A binder for this site must cover the greasy face of a β-sheet while finding partners for the charged groups in and around it. Burying nonpolar surface is generally favorable, but taking water away from an unpaired charge is costly. The target is a cystatin domain-containing protein from Dovyalis caffra, and the design is a 94-residue minibinder. All structures here are predicted, and every judgment of binding is computed from them rather than measured.

Target sequence: MTVMMVDAVLPGWTPIEDLKDKHVVDIANFAITEYNKEAQAKLELDCVVKGDSLQVKTGALYRLVLAVKEEPDKKYVTGVYESLNNFKTLVYFDPDEVN

Starting binder: EEEEEKLEIEIDRVRNNPNYERYLVLARDKGNVVAIGVIELQKDDKKPKIKIFVITGGKPVEVIYEFDNVEEFEFKSEEEFIELVKKILEEEEQ

Predicted complex (target, then binder):
Amino acid sequence: MTVMMVDAVLPGWTPIEDLKDKHVVDIANFAITEYNKEAQAKLELDCVVKGDSLQVKTGALYRLVLAVKEEPDKKYVTGVYESLNNFKTLVYFDPDEVN
Amino acid sequence: EEEEEKLEIEIDRVRNNPNYERYLVLARDKGNVVAIGVIELQKDDKKPKIKIFVITGGKPVEVIYEFDNVEEFEFKSEEEFIELVKKILEEEEQ
Repeated sequence: MTVMMVDAVLPGWTPIEDLKDKHVVDIANFAITEYNKEAQAKLELDCVVKGDSLQVKTGALYRLVLAVKEEPDKKYVTGVYESLNNFKTLVYFDPDEVN
Repeated sequence: EEEEEKLEIEIDRVRNNPNYERYLVLARDKGNVVAIGVIELQKDDKKPKIKIFVITGGKPVEVIYEFDNVEEFEFKSEEEFIELVKKILEEEEQ
């Protein structure tokens, strides 16, 4: 068997097992903070409902479904990129519309 | 014809309502994600816009393109995303 030094062929999306992990919650709060600034909103995180992550060469992309305190029956979806240097970028933040 | 590196494009719809669509776009080179982008389509606008948000190794580069119609958007937005990613990757060589 020959094992070459292969650059990681990054897998598909990996479910996040611990949705209450501090880092995951920090990502969610970052997303809400950025959305609040852009939309002049005042959302407050209730919890992360579910999510997954994708490892890339330059960092990680997180996709999260969030519940917020002021709208308990409404969910939001967000994508956040975090670089290896821990810089975070809001990729998208939208109402979770159906299904 | 010259051999060229071909990026694989993955598109996921993350928002869809009567007025608006948003897509997450990934560019892969040999299975590795080299760029992440967002495509935004205003459905009741006659000039759809794409906002491309490219992450290749540093801080994001954001570019906005406008198109004349939805059909042109679907075809040219992928090509323009690919071209932007290739340009950014070439500049990172330096």

Initially, the binder's Val14, Leu24, Val33, Ile36, Val38, Phe53, Ile55 and Pro60 cover a patch formed by target Trp13, Val56, Leu61, Tyr81, Thr89, Val91 and Tyr92. Binder Asp12 forms a salt bridge with target Arg63, while binder Arg15 and Arg22 pair with target Asp94, Arg15 also reaching target Glu97. Each mutant is made from, and compared with, the working design, meaning the best so far.

With R22K and F53Y, the mutant is predicted to bind better. On binder strand 2, Lys22 keeps the salt bridge to target Asp94 but gives up arginine's contact with target Tyr92. On strand 4, Tyr53 stays against target Thr89 and leaves Val91. These contacts do not explain the gain. Both swaps enter the working design.

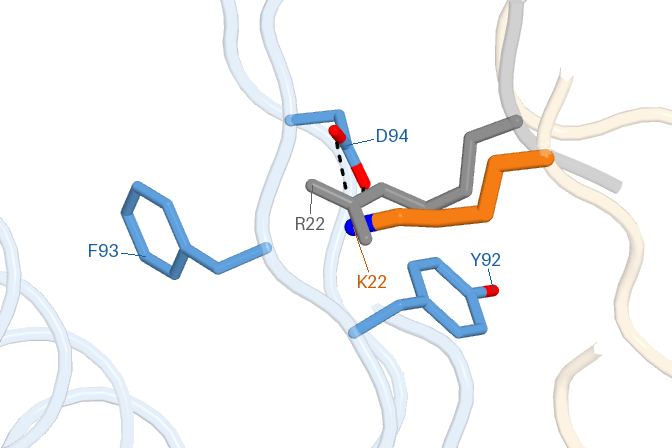
R22K beside target Tyr92, Phe93 and Asp94, with the old side chain gray, the new one orange and target residues blue. In every panel, a dashed line is a polar contact in that particular model; the text counts only contacts that most of the models share.

Combining D12F, V14A and Y23F makes predicted binding far weaker. No reliable bound structure emerges, so the old contacts are the only guide. On binder strand 1, phenylalanine cannot replace Asp12's salt bridge to target Arg63, and alanine offers less surface than Val14 to target Tyr92 and Asp94. Either loss could matter; binder Tyr23 has no consistent contact to lose. The mutant is discarded.

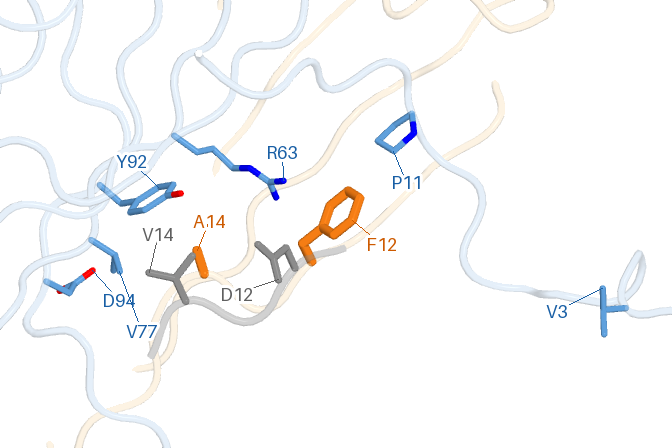
V14A and D12F, with target residues including Arg63, Tyr92 and Asp94.

Under L24F, R28L and Y53M, the modelled interface deteriorates sharply. Binder Leu24, on strand 2, rests on target Tyr92, whereas phenylalanine also reaches Trp13, Arg63 and Val91. Binder Met53 adds target Val91 to its Thr89 contact. However, binder Leu28 loses arginine's faint contacts with target Pro11 and Leu54, and the bridge from binder Arg15 to target Glu97 disappears. More contact need not mean a better fit, and none of the swaps is kept.

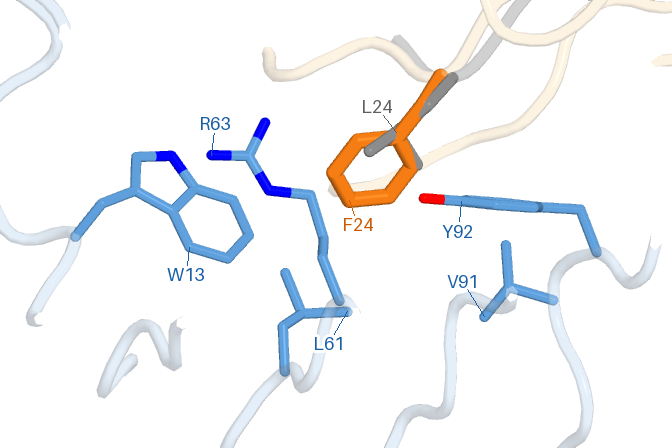
L24F among target Trp13, Leu61, Arg63, Val91 and Tyr92.

The mutant carrying K22L, I55F and T56H is predicted to bind far worse and is set aside. Its placement is uncertain. Leucine removes binder Lys22's charge pairing with target Asp94, and the rings may fit poorly where binder Ile55 meets target Tyr81 and the loop residue Thr56 grazes target Thr58.

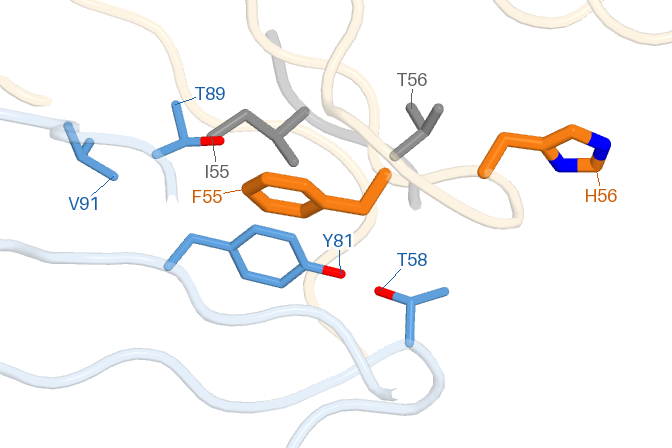
I55F and T56H, overlaid on the earlier pose, near target Thr58, Tyr81, Thr89 and Val91.

When E10L, D12V and G57I are introduced, the modelled interaction gets much weaker, with no dependable pose. Binder Glu10 and Gly57 only brush target Trp13 and Thr58, respectively, so the clearest loss is again the bridge to target Arg63. Replacing a flexible loop glycine with isoleucine may also strain the binder. The working design stands.

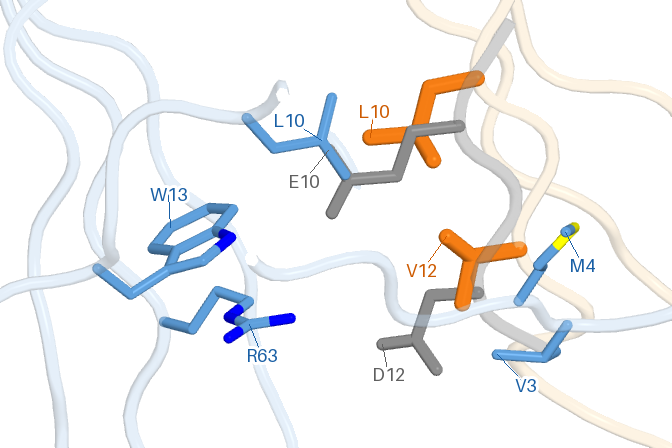
D12V and E10L, overlaid on the earlier pose, with target residues including Trp13 and Arg63.

Two charge reversals, R15E and R28E, leave predicted binding far weaker and are rejected. The complex cannot be modelled with confidence. Binder Arg28 is peripheral, but Arg15, on strand 1, lies against target Asp94 and Pro95 and bridges to Asp94 and Glu97. A glutamate there would probably repel both acids.

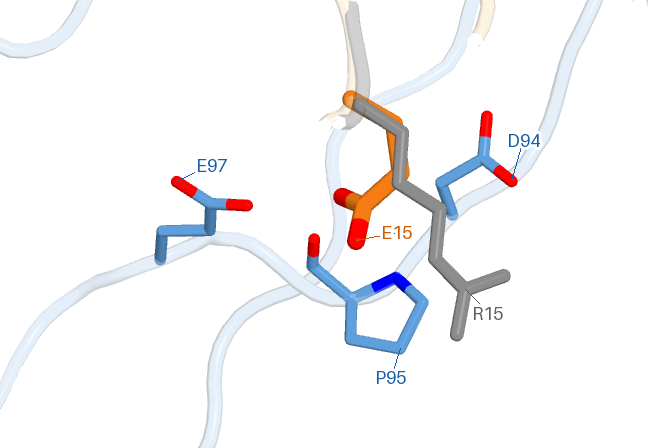
R15E beside target Asp94, Pro95 and Glu97.

With E10S, L24A and Y53F, the modelled interface deteriorates greatly, and no trustworthy arrangement is found. Phenylalanine at binder position 53 is tolerated in the starting design, so suspicion falls more on alanine stripping away Leu24's packing against target Tyr92. Binder Glu10, at the fringe of target Trp13, may also matter. All three swaps are dropped.

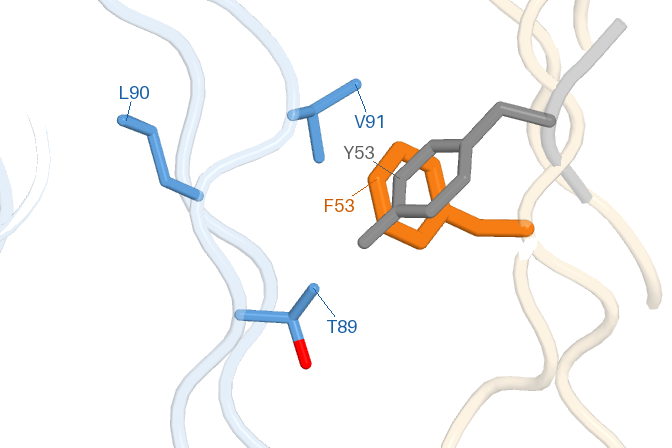
Y53F near target Thr89, Leu90 and Val91.

The pair N32E and I55L makes the modelled interaction stronger. On binder strand 3, Asn32 has no regular partner, but glutamate lies against target Lys57, a plausible charge match although no salt bridge appears. Binder Leu55 keeps target Tyr81 and adds Thr58. Elsewhere, binder Tyr53 gains a hydrogen bond to the backbone of target Leu90, and binder Lys59 meets target Phe87. Either swap could be responsible, and both are carried forward.

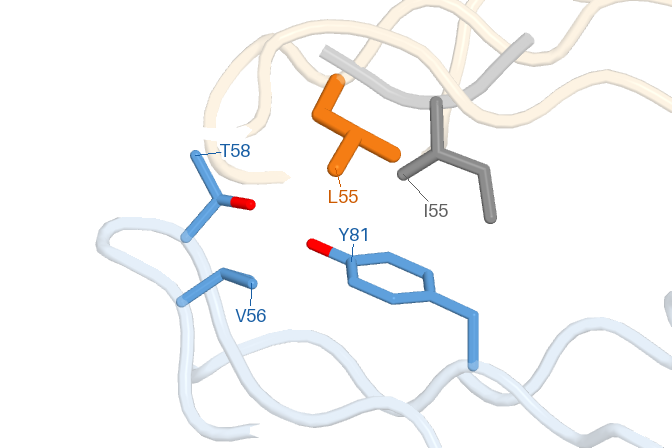
I55L near target Val56, Thr58 and Tyr81, with the old binder overlaid on the new pose.

Predicted binding is much weaker with R15D and L55Y. Binder Asp15 loses all of arginine's contacts with target Asp94, Pro95 and Glu97, consistent with repulsion between acids. Binder Tyr55 meets target Thr89 instead of Thr58 and Tyr81. The whole binder shifts, losing its Tyr53 hydrogen bond and some nearby packing. Neither swap survives.

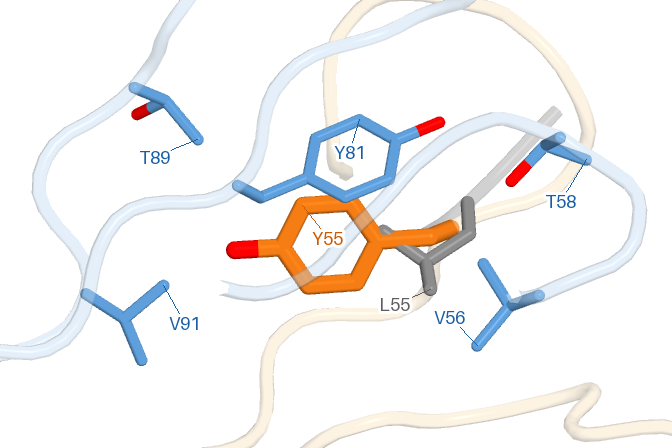
L55Y among target Val56, Thr58, Tyr81, Thr89 and Val91.

The mutant with E10R and E32K is predicted to bind much worse and is not adopted. Its bound position is unresolved, but lysine at binder position 32 would face a like charge in target Lys57. An effect of binder Arg10 near target Trp13 cannot be excluded.

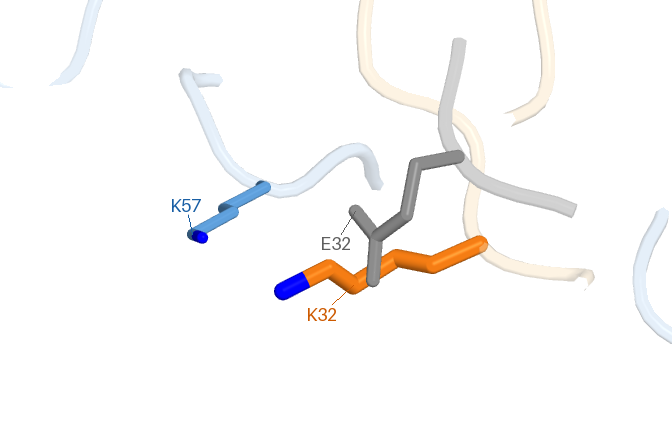
E32K, overlaid on the earlier pose, beside target Lys57.

After D12E, N16D and I52L, predicted binding is essentially unchanged. Binder Glu12 preserves the bridge to target Arg63, suggesting that charge matters more than length here. Binder residue 16 still skims target Glu97, and residue 52 remains without a partner. Binder Val38 gains contact with target Tyr92, while binder Tyr53 loses its hydrogen bond. The working design stays as it is.

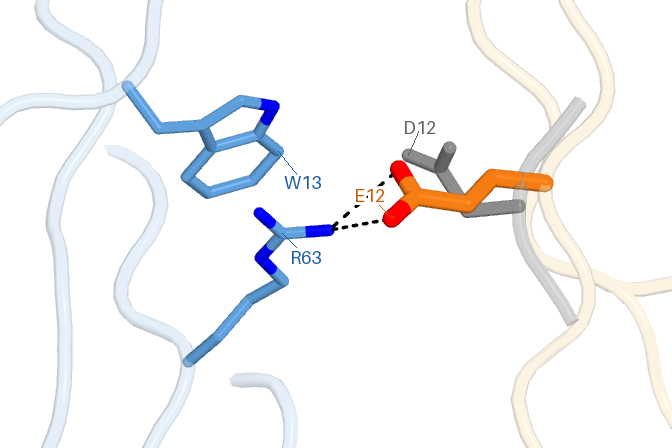
D12E beside target Trp13 and Arg63.

The swaps R13K, N19Y and T56Q make the modelled interaction weaker and are left behind. Binder Lys13 gains a glancing contact with target Val98, loop position 19 remains unengaged, and binder Gln56 loses threonine's light touch on target Thr58. Such small changes offer no clear explanation.

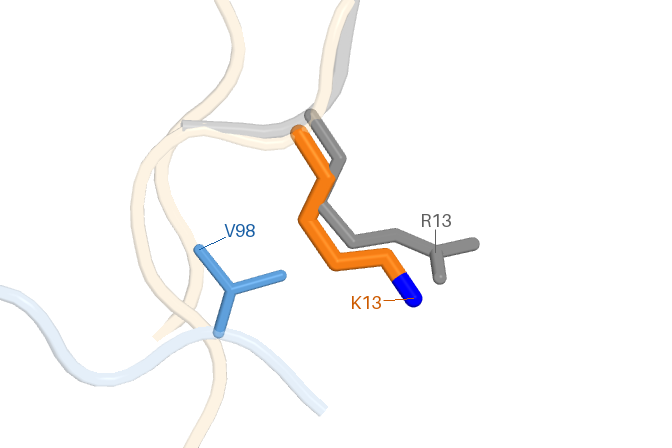
R13K near target Val98.

With I36F, V38T and L55T, the modelled interface improves. On binder strand 3, Phe36 meets target Leu61 and Tyr81, as isoleucine does, perhaps covering them more fully. Binder residue 38 trades target Val91 for Tyr92. Binder Thr55 makes no consistent contact, and Tyr53 loses its packing and hydrogen bond. In exchange, binder Val33 forms a backbone-to-backbone hydrogen bond with target Lys57, binder Thr56 gains a backbone hydrogen bond to target Thr58, and binder Val14 packs against target Asp94. A closer fit to the target's Lys57 loop may explain the gain, though no swap is isolated. All three join the working design.

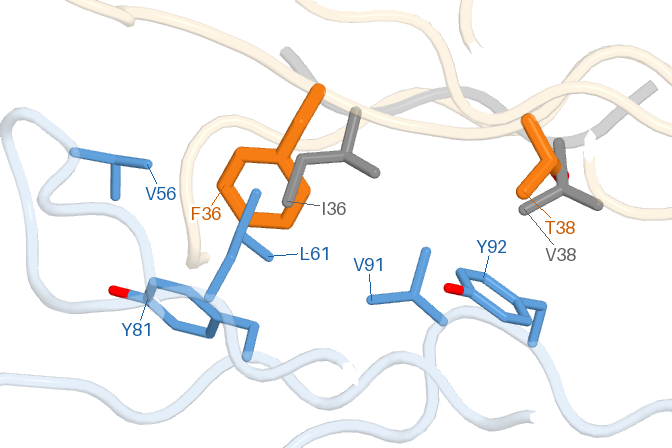
I36F and V38T among target Val56, Leu61, Tyr81, Val91 and Tyr92.

Introducing K30E, E32S and G57A gives far weaker predicted binding. Binder Ser32 loses glutamate's contact with target Lys57, again suggesting that an acid is useful there. In the binder's loops, position 30 stays unengaged, and Ala57 brushes target Thr58 and Asn85 rather than Thr58 and Tyr81. Binder Pro60 gains packing on target Tyr81, but the mutant is discarded.

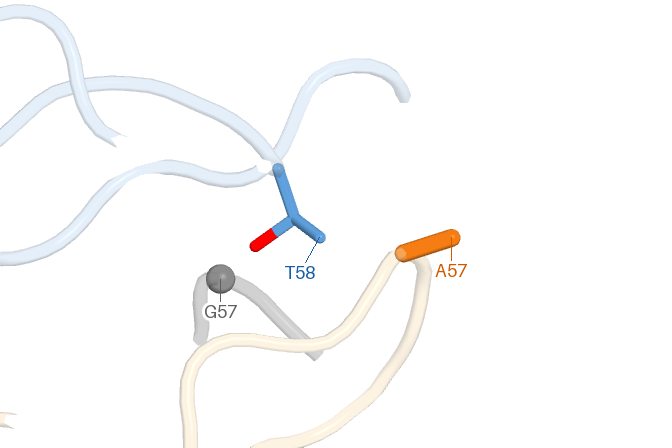
G57A near target Thr58, with the old binder overlaid on the new pose.

For K22E with L26Y, the modelled interaction gets far weaker, and no credible pose remains. Glutamate at binder position 22 would turn attraction to target Asp94 into repulsion. Tyrosine might also crowd the spot where binder Leu26 lightly touches target Trp13, Leu54 and Leu61. Neither is retained.

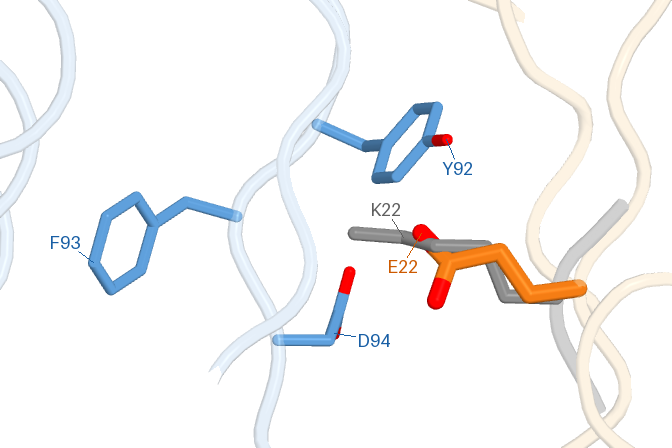
K22E, overlaid on the earlier pose, beside target Tyr92, Phe93 and Asp94.

The mutant bearing L24M, K30V and G31Q is predicted to bind far worse. Binder Met24 keeps leucine's partners, target Trp13 and Tyr92. In the binder's loop, previously almost free of the target, Gln31 packs against target Pro11 and Val30 grazes it. The binder shifts and gains other contacts, including a hydrogen bond from its Glu10 to target Trp13, but loses the backbone hydrogen bonds with target Lys57 and Thr58. That loss plausibly outweighs the gains, and the swaps are rejected.

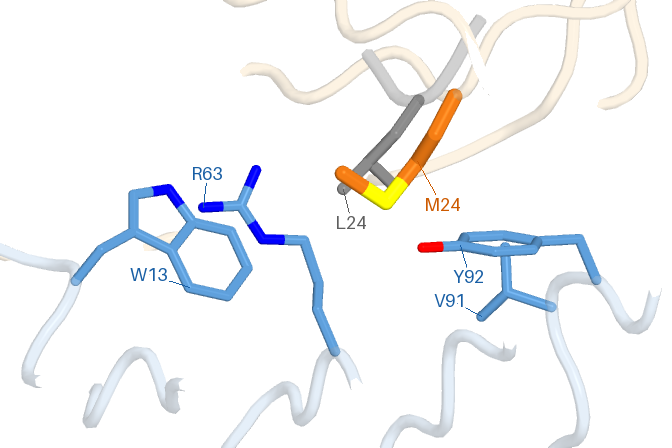
L24M among target Trp13, Arg63, Val91 and Tyr92.

The best design overall differs from the start by R22K, N32E, I36F, V38T, F53Y and I55T. It is predicted to bind far better than the starting binder, with a confidently modelled interface.

Final binder: EEEEEKLEIEIDRVRNNPNYEKYLVLARDKGEVVAFGTIELQKDDKKPKIKIYVTTGGKPVEVIYEFDNVEEFEFKSEEEFIELVKKILEEEEQ

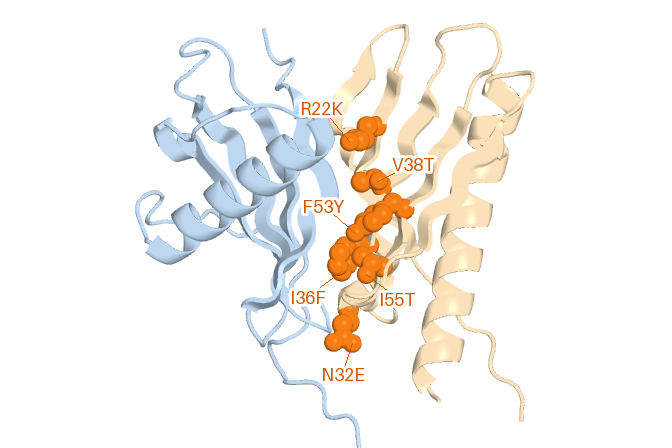
The final complex, with the target pale blue, the binder pale orange and side chains that differ from the start as orange spheres.

The predictions favor a nonpolar center flanked by matched charges, although every mutant combines swaps, so preferences at single positions are inferences. On the binder, they favor an acid at 12 for target Arg63, bases at 15 and 22 for the target's Asp94 and Glu97 patch, and glutamate at 32 beside target Lys57. Between these, binder Val14, Leu24 and Thr38 cover target Tyr92, Leu24 also meets target Trp13, and binder Phe36 lies on target Leu61 and Tyr81. Binder Val33 and Thr56 hold the target loop from Val56 to Thr58 through packing and backbone hydrogen bonds.

The predictions disfavor removing or reversing those charges, replacing binder Glu10, Leu24 or Gly57, placing an aromatic ring at binder position 55, and gaining extra packing at the expense of salt bridges or the hydrogen bonds to that target loop.